The target was Brain chitinase and chia, from Eumetazoa.

Target sequence: MKSFLRSVILLVTTVLMSNVSARNWREGDGGLVRWDFDCNFNRHDIQFMPSLPEQCGGVCIANRRCTHFTHSGGTCALKRNTGSSFREDSLSGHTCGFVLNRSGQPLP

Starting antibody Fv, numbered sequentially along each chain (HC, heavy; LC, light; unprefixed residues are the target's): VH: EVQLVESGGGLVQPGGSLRLSCAASGFTFSDYSMNWVRQAPGKGLEWVSYIHFSLSNTYYADSVKGRFTISRDNAKNSLYLQMNSLRAEDTAVYYCARIPFNYDDDGSEDLKSYWGQGTLVTVSS VL: DIVMTQSPLSLPVTPGEPASISCRSSQSLLFDEGVTLLDWYLQKPGQSPQLLIYLASNRASGVPDRFSGSGSGTDFTLKISRVEAEDVGVYYCMQLIRLPTFGQGTRLEIK

Modelled complex:
């Protein structure tokens, strides 16, 4: 399933319109969040707190300074990057995501 | 000035119940997640429970899970710990604490922890 | 559960001399590249605890630069370059990679 969600079909349509991203982002938190398995955003941490993986997006939304997040091991890392872009890495055992319409979105 | 004041401690028999309160002032309470941490007499610190500032997310140490309930009332700037089925090993000073998890990379956040004076709970026959 | 083990448990020090406190975790505290979820607290006599070091090596607000933290993975050290009388108390390490657990404490005393 994870490899399908990073499918070439979605990447091909994305490449025709924007920069390459291997990741097929999933919707979360009522459509306010995009997230995926096996991913990590490095650096720009503003907060670490307990959460279930599925709660981390909501925790990020609740902190208005938070633009993106990574979850691992029962801990939610909230992040803030108000710059133009940032890029995730593949990392097993981590989930990561971002809040739509806040500053600092990942490269398409 | 940030202040946290615990109350509600006392002597209780094993199997009994007690409700601790923590009155907060000097900061916008509804913006901060809160913790209970305890310290048995002459012993070290033990984290007990956490509650998120606005969501219903709560977490407990295994030693208290199912017996203790953390709650808050943001309108009253108050944190609570309902303790049921108390045991002798629950005897401790209980602190409410604002432990900073905010590490703003622009350096604007105050990176201090704030703790109350503690309230003593003694569980004894 | 992640067990945090401190040594020594008691540390008498002559004022002006350095001090070093060890903390070992039963599991790695590395969250990701460059982020280690280990904090240090000081509890002075008759007082509530206070945050001293966060994320292994960063001083909390108002903490003098004679305090420093270091370490990686599972082995961590708190150093005081020159101990002062106000540094007396019990030092605790605490992990944040899971629900928090503290070390058993190191009591620093002036001899």
């Amino acid at each position: 399933m994870k490899s399908f969600l990073r499918s070439v079909i979605l990447l091909v349509t994305t490449v025709l319109m924007s920069n390459v991203s291997a990741r097929n982002w999933r919707e979360g938190d009522g459509g306010l969040v995009r997230w995926d398995f096996d991913c990590n955003f490095n650096r720009h941490d503003i907060q670490f707190m307990p959460s279930l993986p599925e709660q981390c997006g909501g925790v990020c939304i609740a902190n208005r300074r938070c633009t993106h997040f990574t979850h691992s091991g029962g801990t939610c890392a909230l992040k803030r990057n108000t710059g133009s872009s940032f890029r995730e890495d593949s990392l097993s055992g981590h989930t990561c995501g971002f809040v739509l319409n806040r500053s600092g979105q990942p490269l398409p | 000035e940030v202040q946290l004041v615990e109350s509600g401690g006392g002597l209780v028999q094993p199997g009994g119940s007690l409700r601790l309160s923590c009155a907060a002032s000097g900061f916008t309470f509804s913006d901060y997640s809160m913790n209970w941490v305890r310290q048995a007499p002459g012993k070290g610190l033990e984290w007990v429970s956490y509650i998120h500032f606005s969501l219903s997310n709560t977490y407990y140490a295994d030693s208290v899970k199912g017996r203790f309930t953390i709650s808050r009332d943001n309108a009253k700037n108050s944190l609570y710990l309902q303790m049921n089925s108390l045991r002798a090993e629950d005897t401790a000073v209980y602190y409410c604490a604002r432990i900073p998890f905010n590490y703003d990379d622009d350096g604007s956040e105050d990176l201090k922890s704030y703790w109350g004076q503690g309230t003593l709970v003694t569980v004894s026959s | 559960d992640i067990v945090m083990t401190q040594s020594p448990l008691s540390l008498p020090v002559t004022p002006g001399e350095p001090a070093s406190i060890s903390c070992r975790s039963s599991q790695s505290l590395l969250f990701d590249e460059g982020v280690t979820l280990l904090d240090w607290y000081l509890q002075k006599p008759g007082q509530s605890p206070q945050l001293l070091i966060y994320l292994a090596s960063n001083r909390a607000s108002g903490v003098p630069d004679r305090f420093s933290g270091s370490g990686s993975g599972t082995d961590f050290t708190l150093k005081i370059s020159r101990v002062e009388a106000e540094d007396v108390g019990v030092y605790y390490c605490m992990q944040l990679i899971r629900l928090p657990t503290f070390g058993q404490g190191t009591r620093l005393e002036i001899k």

All structures and outcomes below are predictions from a structural model, plausible but untested by experiment.

## Variant 1

HC N57→I / HC P100→F / LC E33→P outperformed the starting design in silico and became the baseline. HC I57, in CDR-H2, settled against Q55, which the asparagine had only grazed. HC F100, in CDR-H3, reached P50, whereas the proline had lacked a stable partner. LC P33 stayed peripheral. Added nonpolar contact probably helped, though no single mutation could be credited.

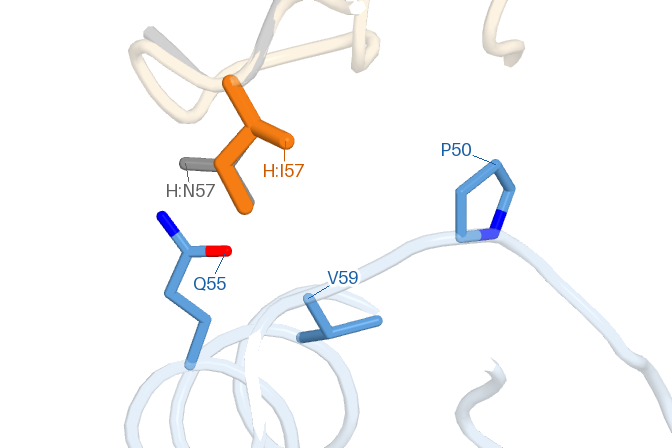
HC N57→I near P50, Q55 and V59, with the old side chain gray, the new one orange and target residues blue. The close-ups each come from a single predicted structure, whose polar contacts are dashed; the text counts only contacts that most of the models share.

## Variant 2

With HC Y50→R / HC Y103→V, predicted binding was much weaker. In the baseline, HC Y50 in CDR-H2 rested on P50, and HC Y103 in CDR-H3 lay along I46, Q47 and F48, pairing backbones with I46. The variant could not be placed reliably, so its contacts were unknown. Removing two aromatic supports at once was a plausible cause.

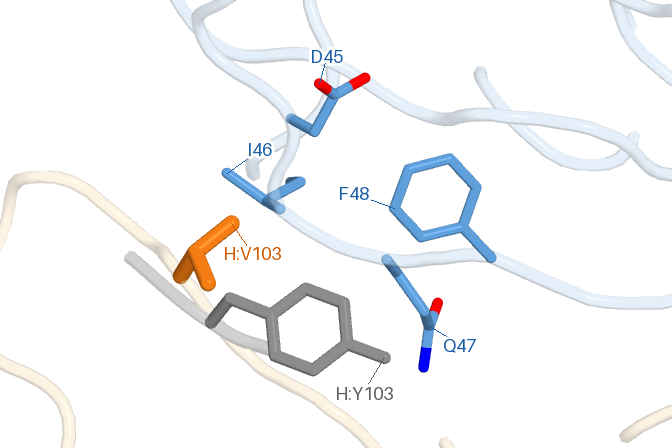
HC Y103→V beside D45, I46, Q47 and F48, with the variant overlaid on the earlier design's pose.

## Variant 3

The calculation disfavored HC Y59→E / LC L99→M. HC Y59 had contacted P50 and S51 and hydrogen-bonded to the L52 backbone, while LC L99 had met P50 from CDR-L3. Neither replacement held a lasting contact, suggesting that the two flexible side chains left P50 less well enclosed.

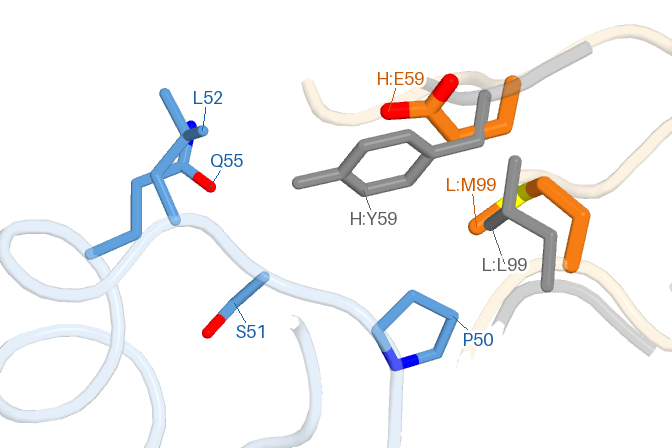
HC Y59→E / LC L99→M with P50, S51, L52 and Q55.

## Variant 4

HC Y59→G / LC I97→Y was predicted to strengthen binding and was carried forward. LC I97 had offered only a backbone hydrogen bond to T75. The tyrosine kept it, bonded to S72, leaned on G73 and paired backbones with G74 and T75. HC G59 gave up its position's contacts, but HC Y50 gained contact with M49 and a bond to the P50 backbone. These gains apparently outweighed the losses.

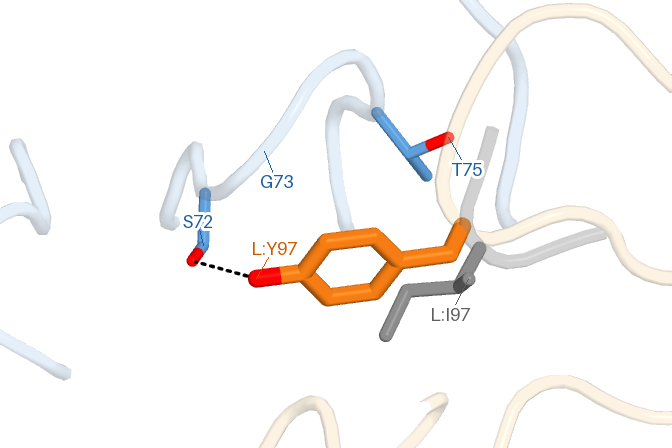
LC I97→Y with S72, G73 and T75.

## Variant 5

HC Y50→K / HC S54→N underperformed badly in silico. HC K50 retained the P50 contact and hydrogen bond but lost M49, as did nearby HC H52. HC N54, like the serine, only brushed A62. The lysine was therefore the likelier cause, since a flexible, charged chain is a poor substitute for a ring against methionine and proline.

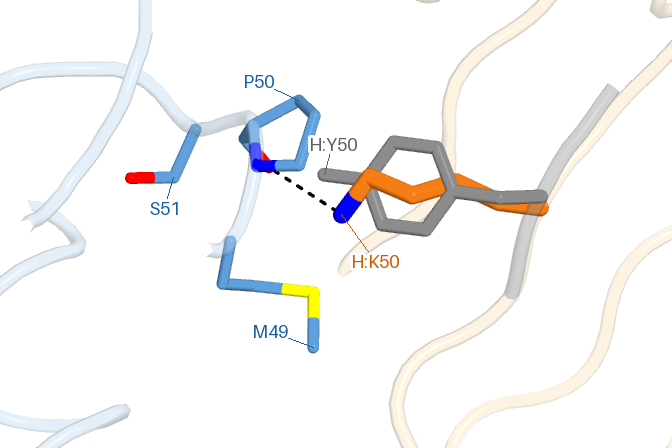
HC Y50→K with M49, P50 and S51.

## Variant 6

HC Y103→M / LC F31→L / LC D32→S was predicted to be tolerated, without gain, and the baseline stayed. HC M103 preserved the backbone pairing with I46 and lay along D45 through F48, so a ring seemed unnecessary there. In CDR-L1, LC L31 kept F48 and S72 but let go of T70, H71, T75 and A77, while LC S32 lost the N40 hydrogen bond. The contacts did not explain why these losses cost so little.

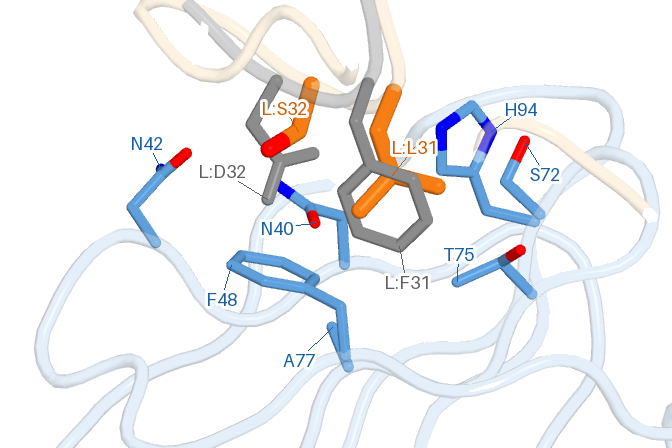
LC F31→L / LC D32→S among N40, N42, F48, S72, T75, A77 and H94.

## Variant 7

The calculation strongly disfavored HC Y50→R / HC D104→E. Like lysine before it, HC R50 held P50 but not M49. HC D104 had contacted I46 and formed a salt bridge with R65, whereas the longer glutamate merely skimmed D45. Conserving the charge thus did not conserve the bridge, and either mutation could have contributed to the drop.

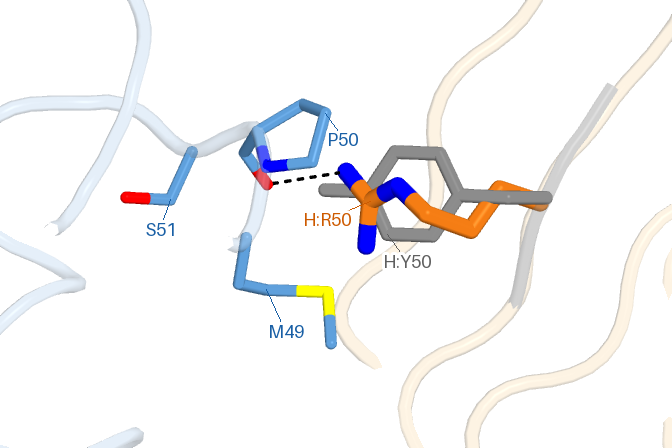
HC Y50→R with M49, P50 and S51.

## Variant 8

Predicted binding was essentially unchanged by HC F100→L / LC D32→N, and neither was kept. HC L100 lost hold of M49 and P50, but neighboring HC F101 picked up P50 and paired backbones with F48, possibly compensating. LC N32 exchanged the aspartate's hydrogen bond to N40 for one to the F41 backbone.

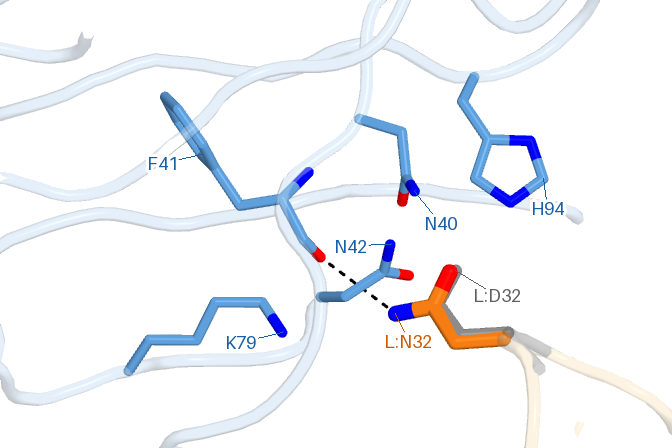
LC D32→N with N40, F41, N42, K79 and H94.

## Variant 9

HC Y50→D / LC D32→L / LC L96→R was predicted to be severely damaging. HC D50 hardly reached P50, and LC R96 kept its backbone bond to T75 but lost the leucine's contacts with F48 and P50. LC L32 lay against N40 and H94 without the former hydrogen bond. Introducing two charges beside the nonpolar F48–P50 stretch probably did most of the harm.

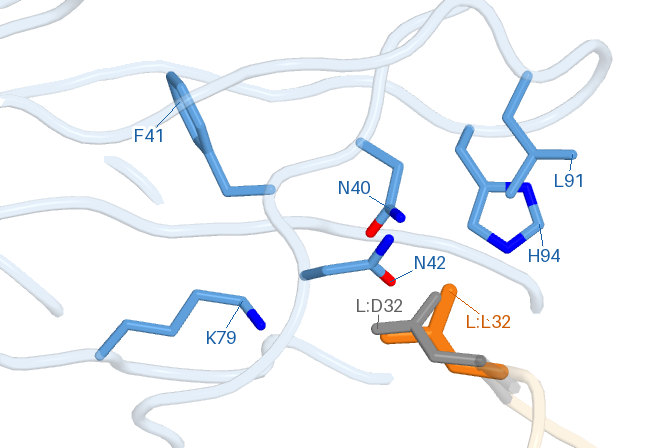
LC D32→L with N40, F41, N42, K79, L91 and H94.

## Variant 10

Predicted binding was weaker for HC F53→T / HC D104→V / LC L55→Y. The smaller HC T53 largely withdrew from A62, and HC L55 lost its contacts with the same helix. HC V104 paired backbones with I46 but could not form the R65 salt bridge. LC Y55, in CDR-L2, met F48 as the leucine had. The helix and salt-bridge losses were both plausible causes.

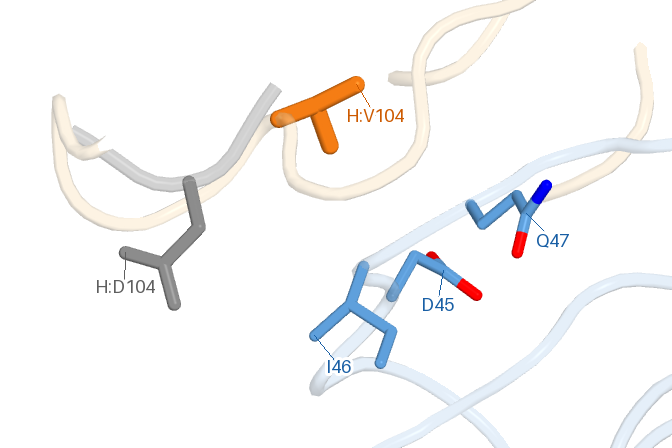
HC D104→V near D45, I46 and Q47, with the old binder overlaid on the new pose.

## Variant 11

HC D106→Y / LC L37→Y / LC R98→T underperformed the baseline by a wide margin in silico. HC Y106 forfeited the aspartate's salt bridge to R65, and LC T98 had only a glancing hold on G74. LC Y37 still touched F48 and T75, but LC F31 and LC L96 both lost F48, hinting that the larger ring crowded its neighbors.

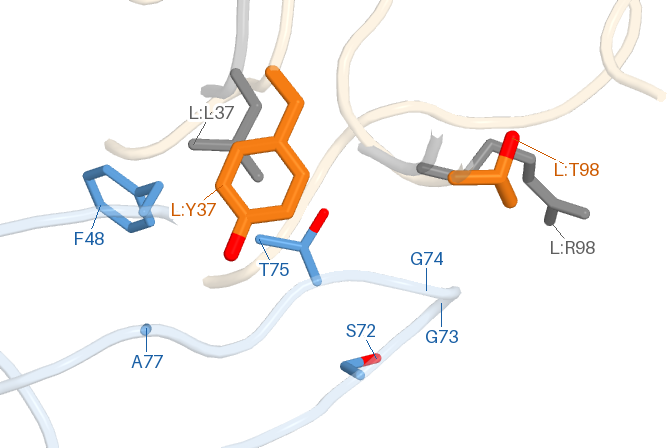
LC L37→Y / LC R98→T with F48, S72, G73, G74, T75 and A77.

## Variant 12

The calculation was indifferent to LC V35→I / LC Y97→H, so the baseline stood. LC I35 covered F48 as valine had. LC H97 lost the S72 bond, the G73 contact and the backbone pairing with T75, yet its main chain still bonded to G74 and T75. Those remaining bonds may have mattered more than the tyrosine's side-chain contacts.

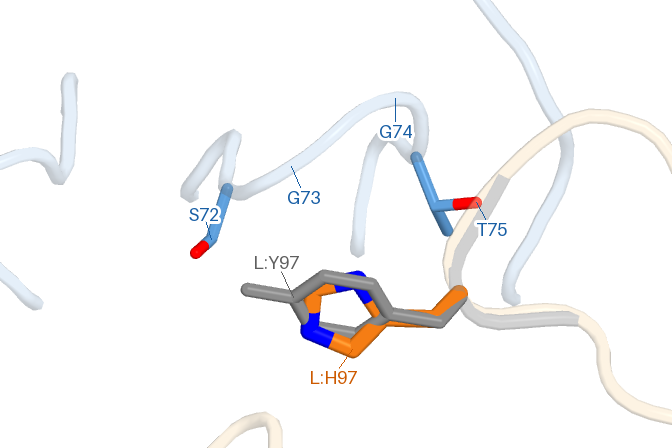
LC Y97→H with S72, G73, G74 and T75.

## Variant 13

HC L55→Y / LC V35→M was predicted to weaken binding sharply. HC L55 had fitted against G58, V59 and A62 on the target helix, where the tyrosine found no stable contact, perhaps because its ring was too large. LC M35 still reached F48, although LC L96 lost F48 and P50, so the methionine could not be cleared of blame.

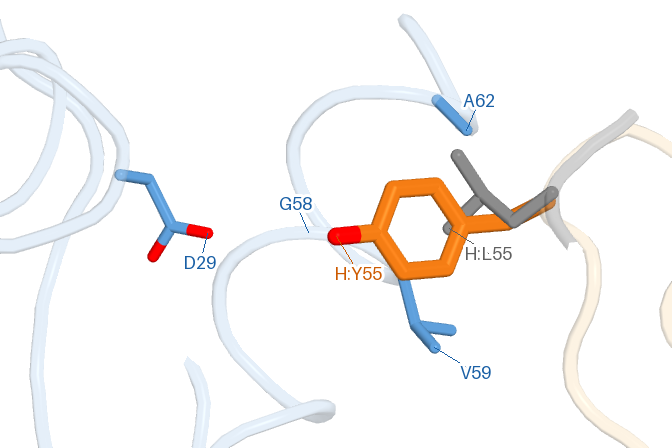
HC L55→Y with D29, G58, V59 and A62.

## Variant 14

HC F101→L / LC F31→Y / LC R98→D was favored by the calculation and became the baseline. LC Y31 kept the ring contacts with F48, S72, T75 and A77. It lost H71 and the bond to H94, but now hydrogen-bonded to the backbones of T70, S72, T75 and A77. HC L101 stayed marginal near I46 and Q47, and LC D98 touched G74 as arginine had. The added hydroxyl was the likeliest source of the gain, though it was not tested alone.

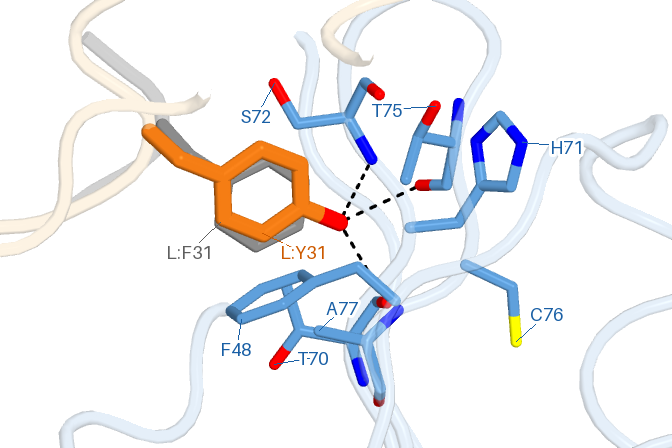
LC F31→Y with F48, T70, H71, S72, T75, C76 and A77.

## Variant 15

For HC Y103→T / LC V35→R / LC Y97→P, predicted binding was far weaker. HC T103 kept the I46 backbone pairing and bonded to the D45 backbone, but no longer covered I46 through F48. LC R35 left F48 for a salt bridge with D45, which brought it close to the positive K79. LC P97 lost the bonds to S72, G74 and T75, consistent with proline's constrained backbone and missing amide hydrogen. Any of the three could have been costly.

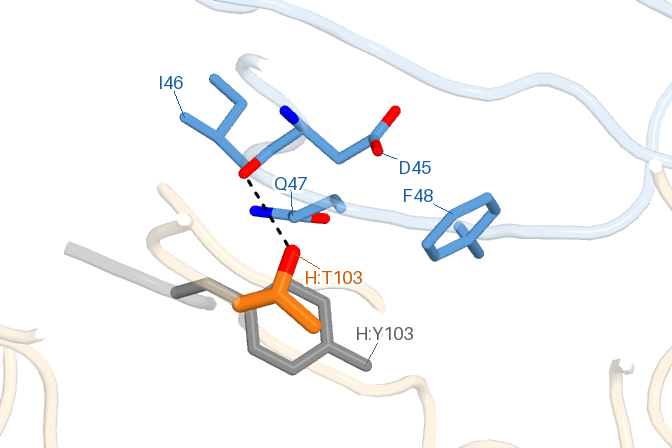
HC Y103→T with D45, I46, Q47 and F48.

## Variant 16

LC D32→Y / LC Y97→K performed about as well as the baseline in silico and was not adopted. LC D32 had bonded to N40 and bridged to K79 while sitting near the negative D45. The tyrosine instead lay against N40, N42 and D45 and hydrogen-bonded to D45, K79 and the R43 backbone. LC K97 kept the backbone bonds to G74 and T75 but lost S72 and G73. Gains and losses may have cancelled, or both may have been small.

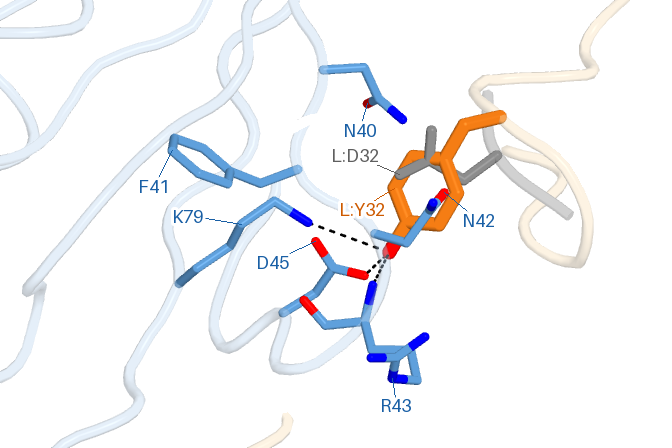
LC D32→Y with N40, F41, N42, R43, D45 and K79.

## Final design

Variant 14 was the best overall, with a confidently modelled interface and much stronger predicted binding than the start. It carried HC N57→I / HC Y59→G / HC P100→F / HC F101→L / LC F31→Y / LC E33→P / LC I97→Y / LC R98→D.

Final sequence: VH: EVQLVESGGGLVQPGGSLRLSCAASGFTFSDYSMNWVRQAPGKGLEWVSYIHFSLSITGYADSVKGRFTISRDNAKNSLYLQMNSLRAEDTAVYYCARIFLNYDDDGSEDLKSYWGQGTLVTVSS VL: DIVMTQSPLSLPVTPGEPASISCRSSQSLLYDPGVTLLDWYLQKPGQSPQLLIYLASNRASGVPDRFSGSGSGTDFTLKISRVEAEDVGVYYCMQLYDLPTFGQGTRLEIK

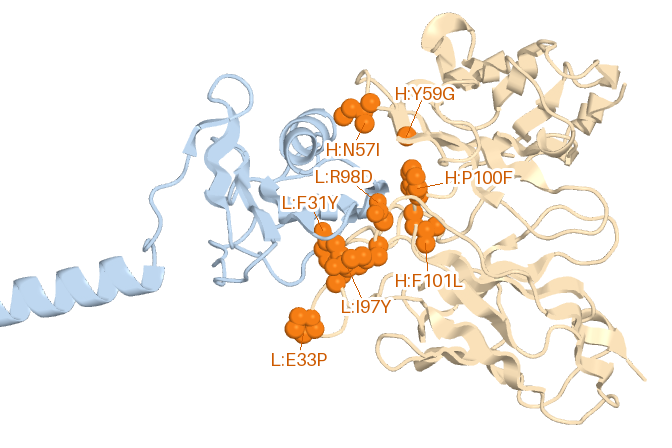
The final complex, with the target pale blue, the binder pale orange and side chains that differ from the start as orange spheres.

## What the target wants

The predictions favored an uncharged, closely fitted surface around F48, M49 and P50. The rings of HC Y50 and HC F100 covered M49 and P50, while the aliphatic LC V35, LC L37, LC L55 and LC L96 surrounded F48. HC position 103 did best with a large side chain lying along I46 through F48, with tyrosine or methionine serving. HC L55 and HC F53 supplied nonpolar contact with the helix from G58 to A62.

Around this core, the calculation favored hydrogen bonds to the target's backbone. Tyrosine at LC 31 combined these with ring contact. At LC 97, tyrosine, histidine and lysine all maintained main-chain bonds to G74 and T75. LC 32 accepted several polar residues. Aspartates at HC 104 and HC 106 seemed worth retaining near R65, although their salt bridges were not among the final design's contacts.

The clearest thing to avoid was a charge at HC 50, since every variant carrying one was strongly disfavored. Other disfavored variants carried arginine at LC 35 or LC 96, tyrosine at HC 55 or LC 37, a short branched residue at HC 103, or proline at LC 97, or lost the P50 contacts of HC 59 and LC 99 together. Because mutations always came in combination, each of these single-position preferences remained an inference.